# Substitutions in a minibinder against a Crinkler protein

The target is a Crinkler (CRN) protein from Phytophthora megakarya.

Target sequence: MLKFYCLMAGKNGLLFSVDINKKQMVEDLQNATKDKWSNTLTGVDACELEIQLTKKGDEWRLSIIEHAALQLGEAEIPDNEKIPLTDPSALIEGVLTVAKMPDPPPGQIHLLVVIRQLQRKW

Starting binder sequence: LLEALKQELRDTRKYERIAMAEKRRDVRRNPGSPDARLAPDQVAEFYRDGIRYAKRRIAEAERRAAQ

Modelled complex:
């Protein structure tokens, strides 16, 4: 089992944890997030949640200090340090292997959760 | 290494107090919201685990320096 610490951007900066088996899918992260914050996410389906890995070099990006700066609106994570997980059927272990990331240690924020825009250019 | 780890623990405790105060304030502003009450529990878990991890790393570094 892995424990991911997540930050939901744009929803009062909610910090939370999800326990996930590495044999589970990205879709399971989305569902766990919706289930935990169902009241805050009223009207948002789990599939509309975009999970992004935060990566800096070979390590997880967000230290506690960087989390504080993000909460105060004093910093943003560069686009090249965020890896969106676009395949909901991808296994968690496969995602970590492809991204060359270690198992998530405590004391860092591993994932960002962003509400994907539903309005597409049709 | 050891001094950097000790500084990280001090920073962690500082930001724990700031983050907890913010989330407790949100509970007072939204007293009927279950999510507002869940948020400080999640923040507390994050910092509890982070502080435990930081202390373990400091203790390991002190043991290696004593060898």
């Amino acid at each position: 089992m892995l424990k991911f610490y997540c930050l939901m951007a744009g929803k009062n900066g909610l910090l939370f944890s999800v326990d996930i088996n590495k044999k589970q899918m990205v879709e399971d992260l989305q569902n766990a997030t919706k289930d935990k914050w169902s009241n805050t996410l009223t009207g948002v389906d789990a599939c509309e949640l975009e999970i992004q890995l935060t990566k800096k070099g070979d390590e997880w990006r967000l230290s506690i200090i960087e989390h504080a700066a993000l909460q105060l609106g004093e910093a943003e994570i560069p686009d090249n340090e965020k890896i969106p997980l676009t395949d909901p059927s991808a296994l968690i272990e496969g995602v970590l292997t492809v991204a060359k990331m270690p198992d998530p240690p405590p004391g860092q924020i591993h994932l960002l959760v962003v509400i994907r825009q539903l309005q597409r250019k049709w | 290494l050891l001094e950097a780890l000790k500084q990280e623990l001090r920073d962690t405790r500082k930001y724990e107090r700031i983050a907890m105060a913010e989330k407790r304030r949100d509970v007072r502003r939204n007293p009927g919201s279950p999510d507002a009450r869940l948020a400080p529990d999640q923040v507390a878990e994050f910092y509890r685990d982070g502080i435990r991890y930081a202390k373990r790393r400091i203790a390991e570094a002190e043991r290696r320096a004593a060898q």

The structures here are computed, so read every effect on binding as a prediction and not a measurement.

## Step 1: E45I and Y53V

In the starting design, our first template, binder Glu45 forms a salt bridge with target Lys3 and a hydrogen bond with Ser17. Binder Tyr53 rests against target Pro105 and Pro106. With E45I and Y53V, predicted binding is weakened, so the template stays.

Ile45 lies against target Tyr5 but cannot make either polar interaction, and the smaller Val53 reaches only Pro106. Either loss could explain the decline.

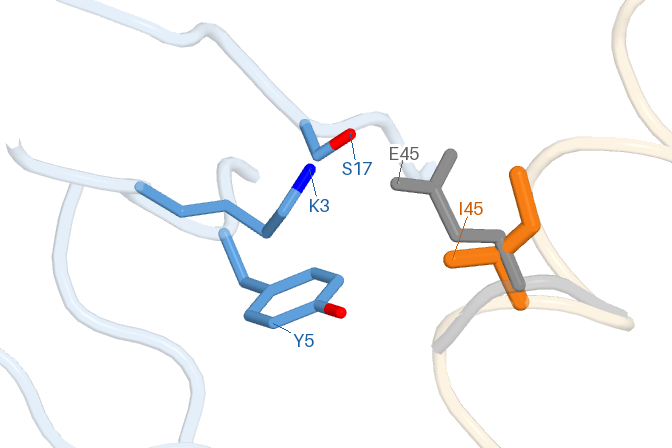
E45I beside target Lys3, Tyr5 and Ser17, with the old side chain gray, the new one orange and target residues blue. Here and below, any dashes link polar atoms that lie close in one sampled model; a bond that most other predictions lack is treated as absent in the text.

## Step 2: T12Y, P40F and A65L

Thr12, in the binder's first helix, touches target Ile64, while Pro40 and Ala65, in the second, make no lasting contact. The three substitutions tighten the predicted grip, and this variant becomes the template.

Tyr12 keeps the Ile64 contact and extends to target Gly107, hydrogen bonding to its backbone. Phe40 and Leu65 stay off the target, though they could affect the binder's fold, so the gain cannot be assigned to one substitution.

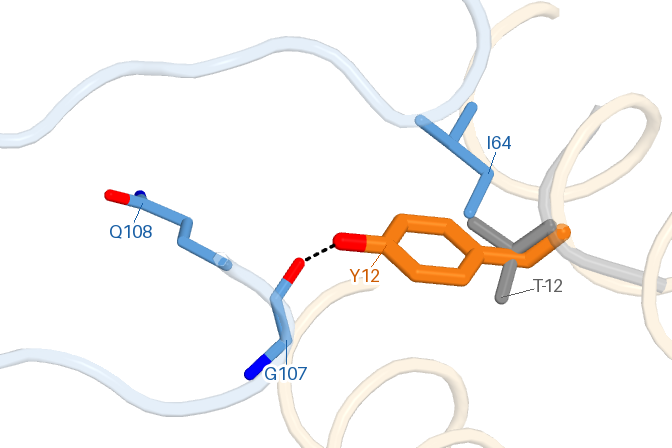
T12Y with target Ile64, Gly107 and Gln108.

## Step 3: Q42L, F46H and Y47H

Binder Gln42 lies against target Phe16 and hydrogen bonds to Lys36 and the Ser17 backbone. Binder Phe46 covers target Tyr5, Leu15, Gly107 and Gln108, and binder Tyr47 touches target Ile64. Evaluated together, the substitutions hurt predicted binding badly and are dropped.

No reliable bound arrangement emerges. Plausibly, removing glutamine's hydrogen bonds while putting polar histidines against greasy surfaces costs too much.

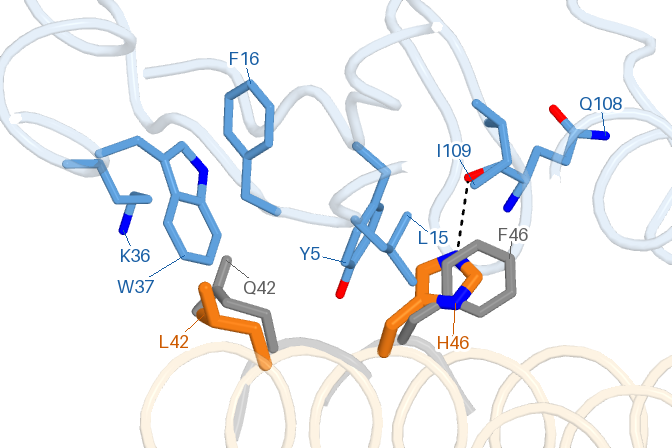
F46H and Q42L near target Tyr5, Leu15, Phe16, Lys36 and Trp37.

## Step 4: D35K and D49G

In the binder's second helix, Asp35 hydrogen bonds to target Thr40, and Asp49 to target Tyr5. Per the model, D35K with D49G probably leaves affinity about unchanged, and the template stays.

Lys35 lays its long chain against target Leu14 and Thr40, while Gly49 only grazes Pro106. Both hydrogen bonds appear dispensable, unless the new packing makes up for them.

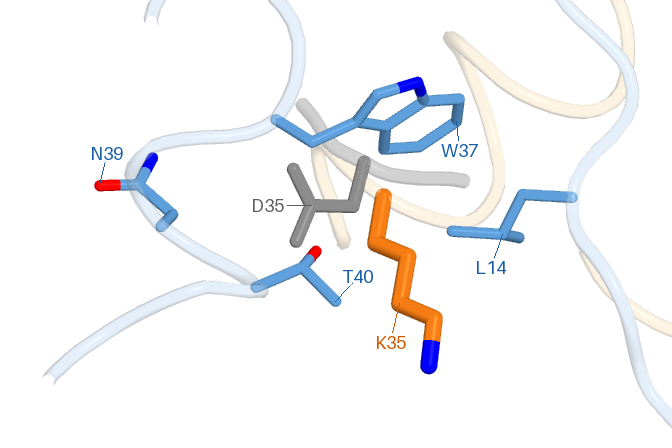
D35K with target Leu14, Trp37, Asn39 and Thr40.

## Step 5: D35L, A39F and G50S

Binder Asp35 bonds to target Thr40, while binder Ala39 and Gly50 just brush target Trp37 and Gly107, respectively. Against the target, this variant is predicted to perform far worse than the template and is set aside.

Leu35 and Phe39 both meet target Trp37, Phe39 also reaches Leu14, and Ser50 hydrogen bonds to the Gly107 backbone. These additions do not explain the drop, although larger side chains may disturb a close fit: binder Asp11 loses target Ile65, and binder Phe46 loses target Gln108.

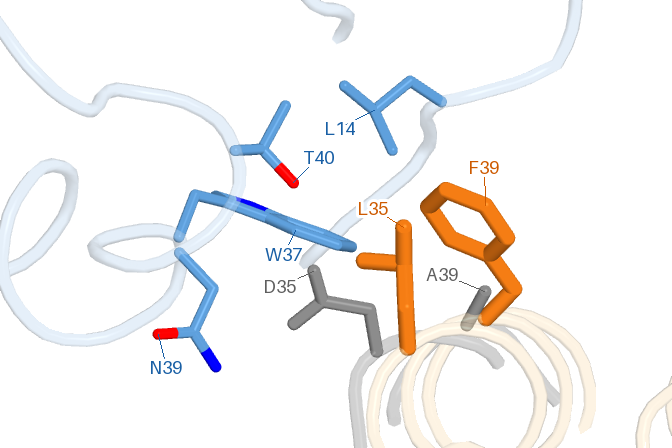
D35L and A39F with target Leu14, Trp37, Asn39 and Thr40.

## Step 6: Q42L and E45K

Binder Gln42 and Glu45 both hydrogen bond to target Ser17, with Gln42 also engaging Lys36 and Glu45 pairing with Lys3. With Q42L and E45K, predicted binding is greatly weakened, and neither is kept.

The model cannot place this binder with confidence. Leucine has no side-chain hydrogen bonds to offer, and lysine would bring a positive charge toward target Lys3, so this polar cluster probably suffers twice.

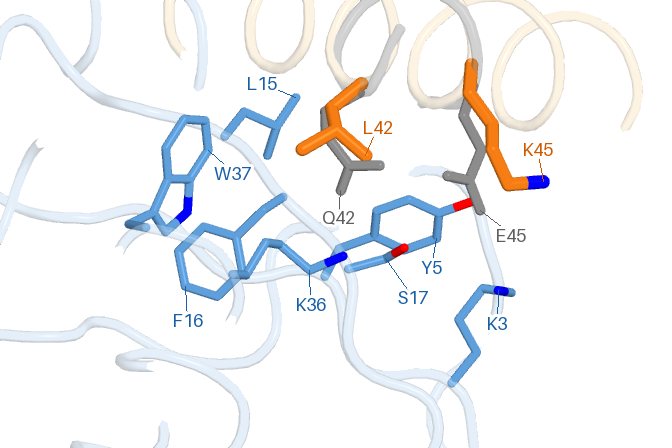
Q42L and E45K near target Lys3, Phe16, Ser17 and Lys36.

## Step 7: E8D, E45K and F46Y

Binder Glu8 skims target Ile64, binder Glu45 pairs with target Lys3, and binder Phe46 sits on target Tyr5 and Leu15. These substitutions loosen the predicted grip, so the template stands.

Asp8 remains peripheral, and Tyr46 preserves the ring's contacts while adding a hydrogen bond to the target's Gly107 backbone. Lys45 still bonds to target Ser17 but sits close to Lys3, making charge repulsion a likely cost. Binder Gln42 also loses its bond to target Lys36.

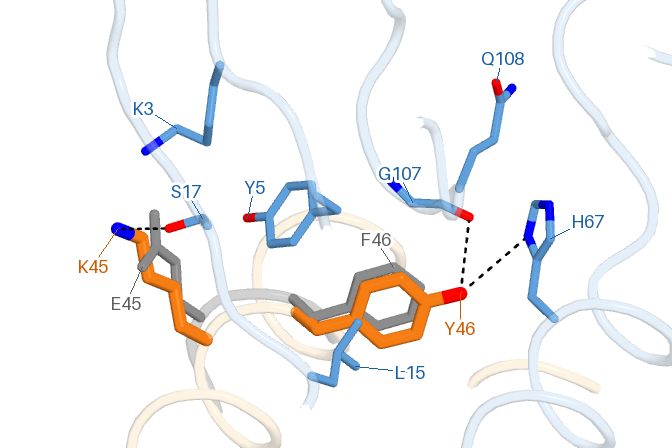
F46Y and E45K with target Lys3, Tyr5, Leu15, Ser17 and Gly107.

## Step 8: E8I and R57E

Binder Glu8 has only a glancing contact with target Ile64, and binder Arg57 has no stable partner on the target. In the computed evaluation, the pair neither helps nor hurts binding appreciably and is not adopted.

Ile8 grazes target Leu62 and Ile64, Glu57 stays clear, and binder Tyr53 slips off target Pro105. Both substituted positions seem too peripheral for their charges to matter much.

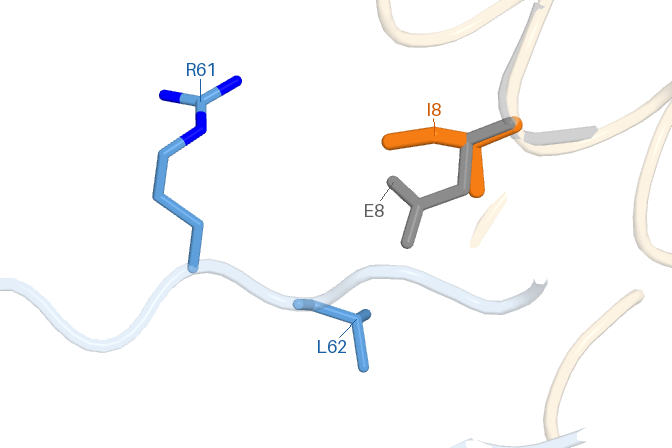
E8I near target Arg61 and Leu62.

## Step 9: F46Y and D49E

Binder Phe46 and Asp49 share target Tyr5, the first by packing and the second by a hydrogen bond. Per the model, F46Y with D49E probably does little to affinity, so the template remains.

Tyr46 retains the packing and hydrogen bonds to target His67 and the Gly107 backbone. Glu49 gives up the Tyr5 bond, while binder Glu45 gains one. Tyrosine thus seems tolerated at 46, which strengthens the suspicion of E45K in step 7.

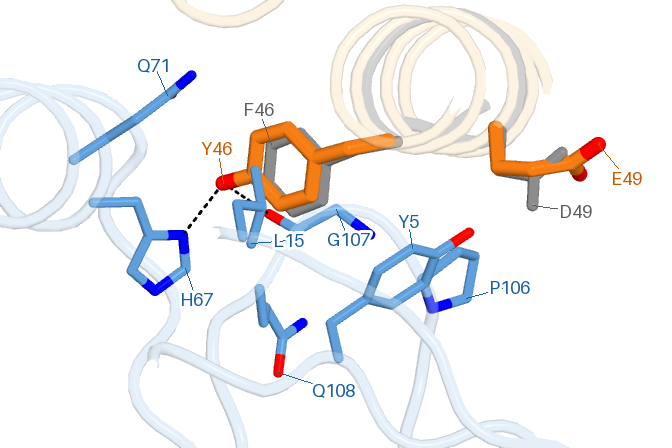
F46Y and D49E with target Tyr5, Leu15, His67, Pro106 and Gly107.

## Step 10: D35N, L38I and Y53P

Binder Asp35 bonds to target Thr40, binder Leu38 leans on target Lys36 and Trp37, and binder Tyr53 covers target Pro105 and Pro106. The variant is expected to perform much worse than the template and is discarded.

Asn35 keeps the Thr40 bond, but Ile38 loses Lys36 and Pro53 scarcely reaches Pro106. Proline also lacks the backbone NH that a helix needs, so it may distort the binder's main contact helix.

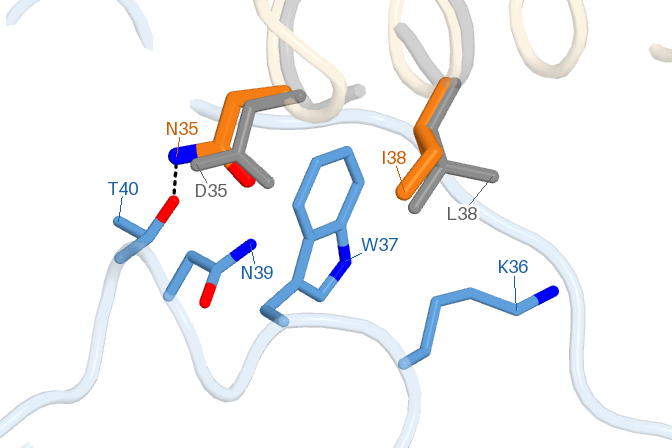
D35N and L38I with target Lys36, Trp37, Asn39 and Thr40.

## Step 11: Y12T and A36V

Binder Tyr12 spans target Ile64 and Gly107, bonding to the latter's backbone, while binder Ala36 has no regular contact. With Y12T and A36V, predicted binding is essentially unchanged, and the template is retained.

Thr12 touches only Ile64, and Val36 stays off the target. Losing the Gly107 bond appears to cost little, a warning against crediting tyrosine alone for step 2.

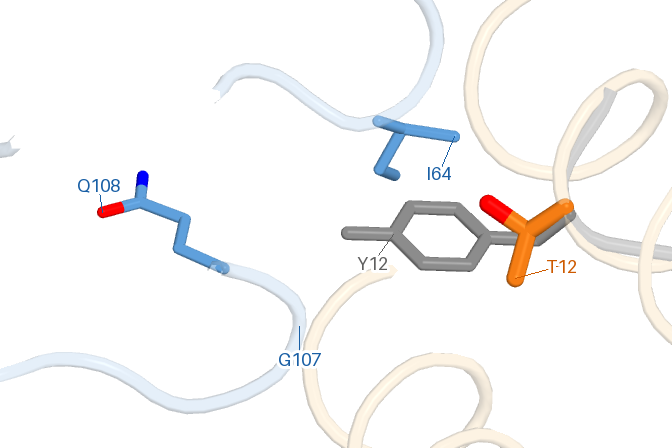
Y12T with target Ile64, Gly107 and Gln108.

## Step 12: D35E and F46Q

Binder Asp35 hydrogen bonds to target Thr40, and binder Phe46 reaches from target Tyr5 and Leu15 to Gly107 and Gln108. The two substitutions loosen the predicted grip and are not carried forward.

Glu35 bonds to target Asn39 instead. Gln46 keeps Tyr5 and Leu15 and bonds to His67, but leaves Gly107 and Gln108. A polar amide is probably a poor cover for this largely nonpolar patch, though Glu35 may contribute.

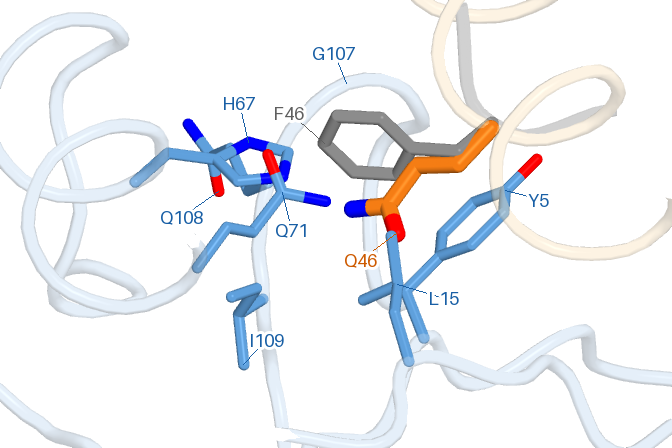
F46Q with target Tyr5, Leu15, His67, Gly107 and Gln108.

## Step 13: E8Y and F46L

Binder Glu8 lies at the fringe of target Ile64, and binder Phe46 rests on target Tyr5, Leu15, Gly107 and Gln108. On evaluation, E8Y with F46L hurts predicted binding, leaving the template in place.

Tyr8 gains target Ile65 and a bond to the Gly107 backbone, while Leu46 holds only Tyr5 and Leu15. Leucine may fit this site less fully, although the bulky Tyr8 could also be responsible.

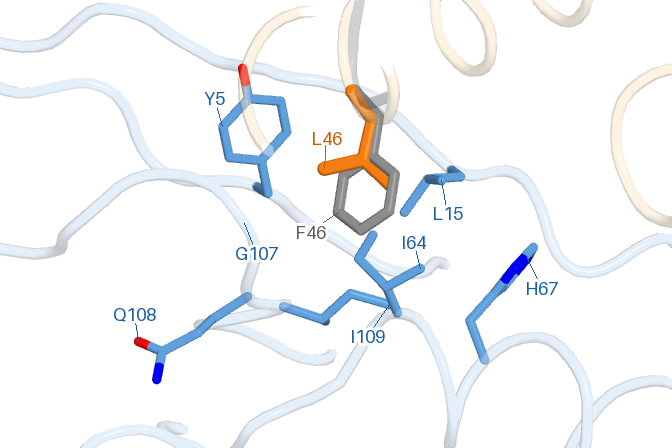
F46L with target Tyr5, Leu15, Ile64, Gly107 and Gln108.

## Step 14: L1N and Y15M

Leu1, at the binder's tip, makes no sustained contact, and Tyr15, in its first helix, lies on target Ile65 and Ala68. Per the model, L1N with Y15M probably boosts affinity, and the variant becomes the template.

Asn1 remains off the target, while Met15 settles against target Ile64. Flexible, nonpolar methionine may adapt to this hydrophobic helix face better than a rigid ring, but an indirect effect of Asn1 is possible.

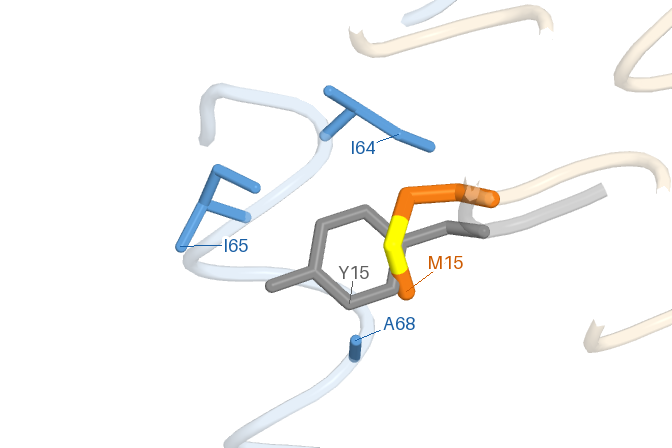
Y15M with target Ile64, Ile65 and Ala68.

## Step 15: D11A and L38I

Binder Asp11 brushes target Ile64, and binder Leu38 sits against target Lys36 and Trp37. This variant is predicted to perform worse than the template and is not kept.

Ala11 meets target Ile65 and Ile38 retains both partners, so the contacts offer no clear explanation. Isoleucine branches closer to the backbone than leucine, which might suit position 38 less well and would also fit step 10.

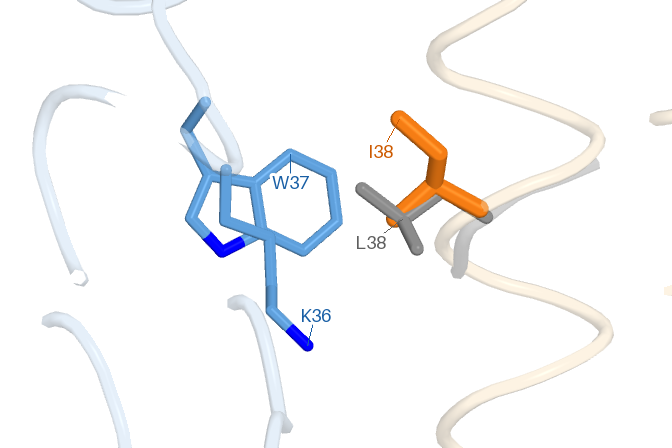
L38I with target Lys36 and Trp37.

## Step 16: D11E and F46D

Binder Asp11 is at the edge of target Ile64, while binder Phe46 now contacts target Tyr5, Leu15, Ile64, Gly107 and Gln108. With D11E and F46D, predicted binding is sharply weakened, and the template stays.

No dependable complex is obtained. D11E is a mild change at the margin, so the likelier cause is Asp46, whose charge would have to shed water to enter a nonpolar site.

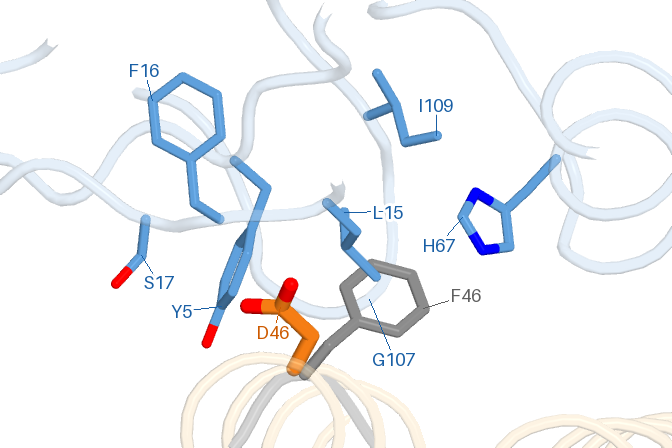
F46D, with the variant laid onto the template's pose, near target Tyr5, Leu15, Phe16 and Gly107.

## Step 17: Y12Q, K23T and Q42L

Binder Tyr12 contacts target Ile64 and Gly107, and binder Lys23 has no persistent contact. Binder Gln42 touches target Phe16 and bonds to Ser17 and Lys36. The substitutions greatly loosen the predicted grip and are dropped.

Gln12 keeps the Gly107 backbone bond but loses Ile64, and Thr23 stays clear. Leu42 lies against target Phe16 and Trp37 without either hydrogen bond. Q42L is never tested alone, but its presence here and in steps 3 and 6 suggests that packing cannot replace those bonds.

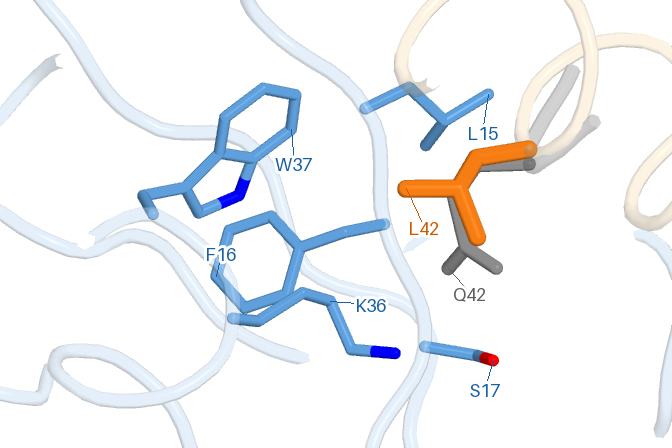
Q42L with target Leu15, Phe16, Ser17, Lys36 and Trp37.

## Step 18: Y12L and F46I

Binder Tyr12 and Phe46 both touch target Ile64 and Gly107, with Phe46 also covering Tyr5, Leu15 and Gln108. Evaluated as a pair, Y12L and F46I help predicted binding, and the variant becomes the template.

Leu12 lies across target Ile64 and Ile65, while Ile46 meets Tyr5, Leu15, Phe16 and Ile64. Binder Tyr47 now touches and hydrogen bonds to target His67. Both new side chains leave Gly107 for more hydrophobic partners, which may give a snugger fit, though their contributions cannot be separated.

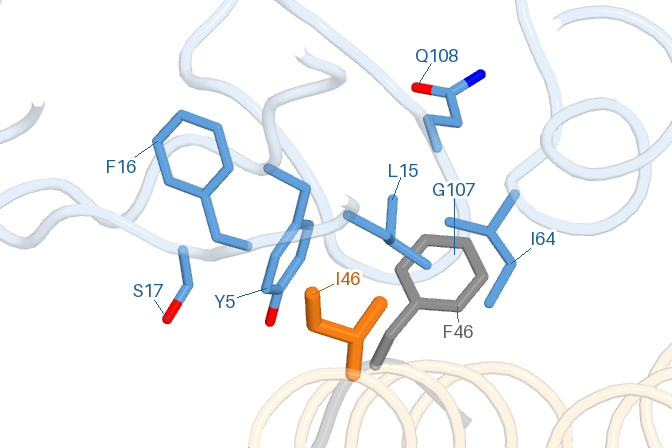
F46I with target Tyr5, Leu15, Phe16, Ile64 and Gly107.

## The resulting design

The step 18 variant is the best overall, with a confidently modeled interface and far better predicted binding than the start. Relative to the start, it carries L1N, T12L, Y15M, P40F, F46I and A65L.

Final binder sequence: NLEALKQELRDLRKMERIAMAEKRRDVRRNPGSPDARLAFDQVAEIYRDGIRYAKRRIAEAERRLAQ

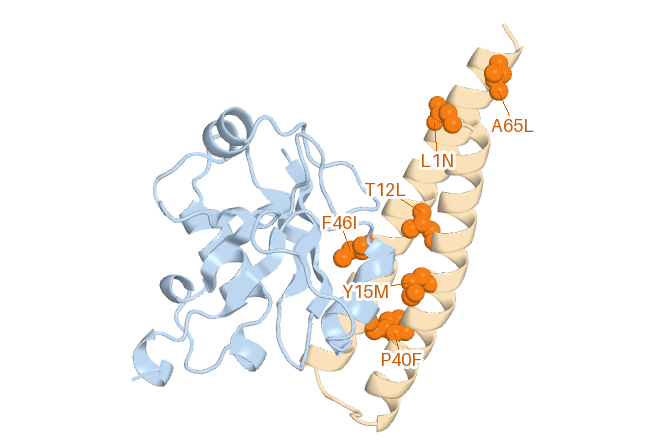
The whole final complex, with the target pale blue, the binder pale orange and side chains that differ from the start shown as orange spheres.

## What this target wants from a binder

Every step combines substitutions, so these preferences are inferences. The predictions favor a hydrophobic center, with binder position 46 against target Tyr5, Leu15, Phe16 and Ile64. The best design has isoleucine there, and phenylalanine and tyrosine also serve. Shape may matter too, since the leucine variant fares worse. Binder Leu12 and Met15 cover target Ile64 and Ile65, Val43 touches Leu15, and Tyr47 engages Ile64 and His67.

Beside this center, the predictions favor specific polar partners: binder Gln42 for target Lys36 and the Ser17 backbone, and binder Glu45 for target Lys3 and Ser17. Farther out, they favor keeping binder Leu38 on target Lys36 and Trp37, and binder Tyr53 on target Pro105 and Pro106. The hydrogen bonds of binder Asp35 and Asp49 look more negotiable.

The predictions argue against leucine at binder position 42, losing or reversing the charge at 45, histidine, glutamine or aspartate at 46, and proline within the contact helix. Added contacts alone do not reliably improve predicted binding.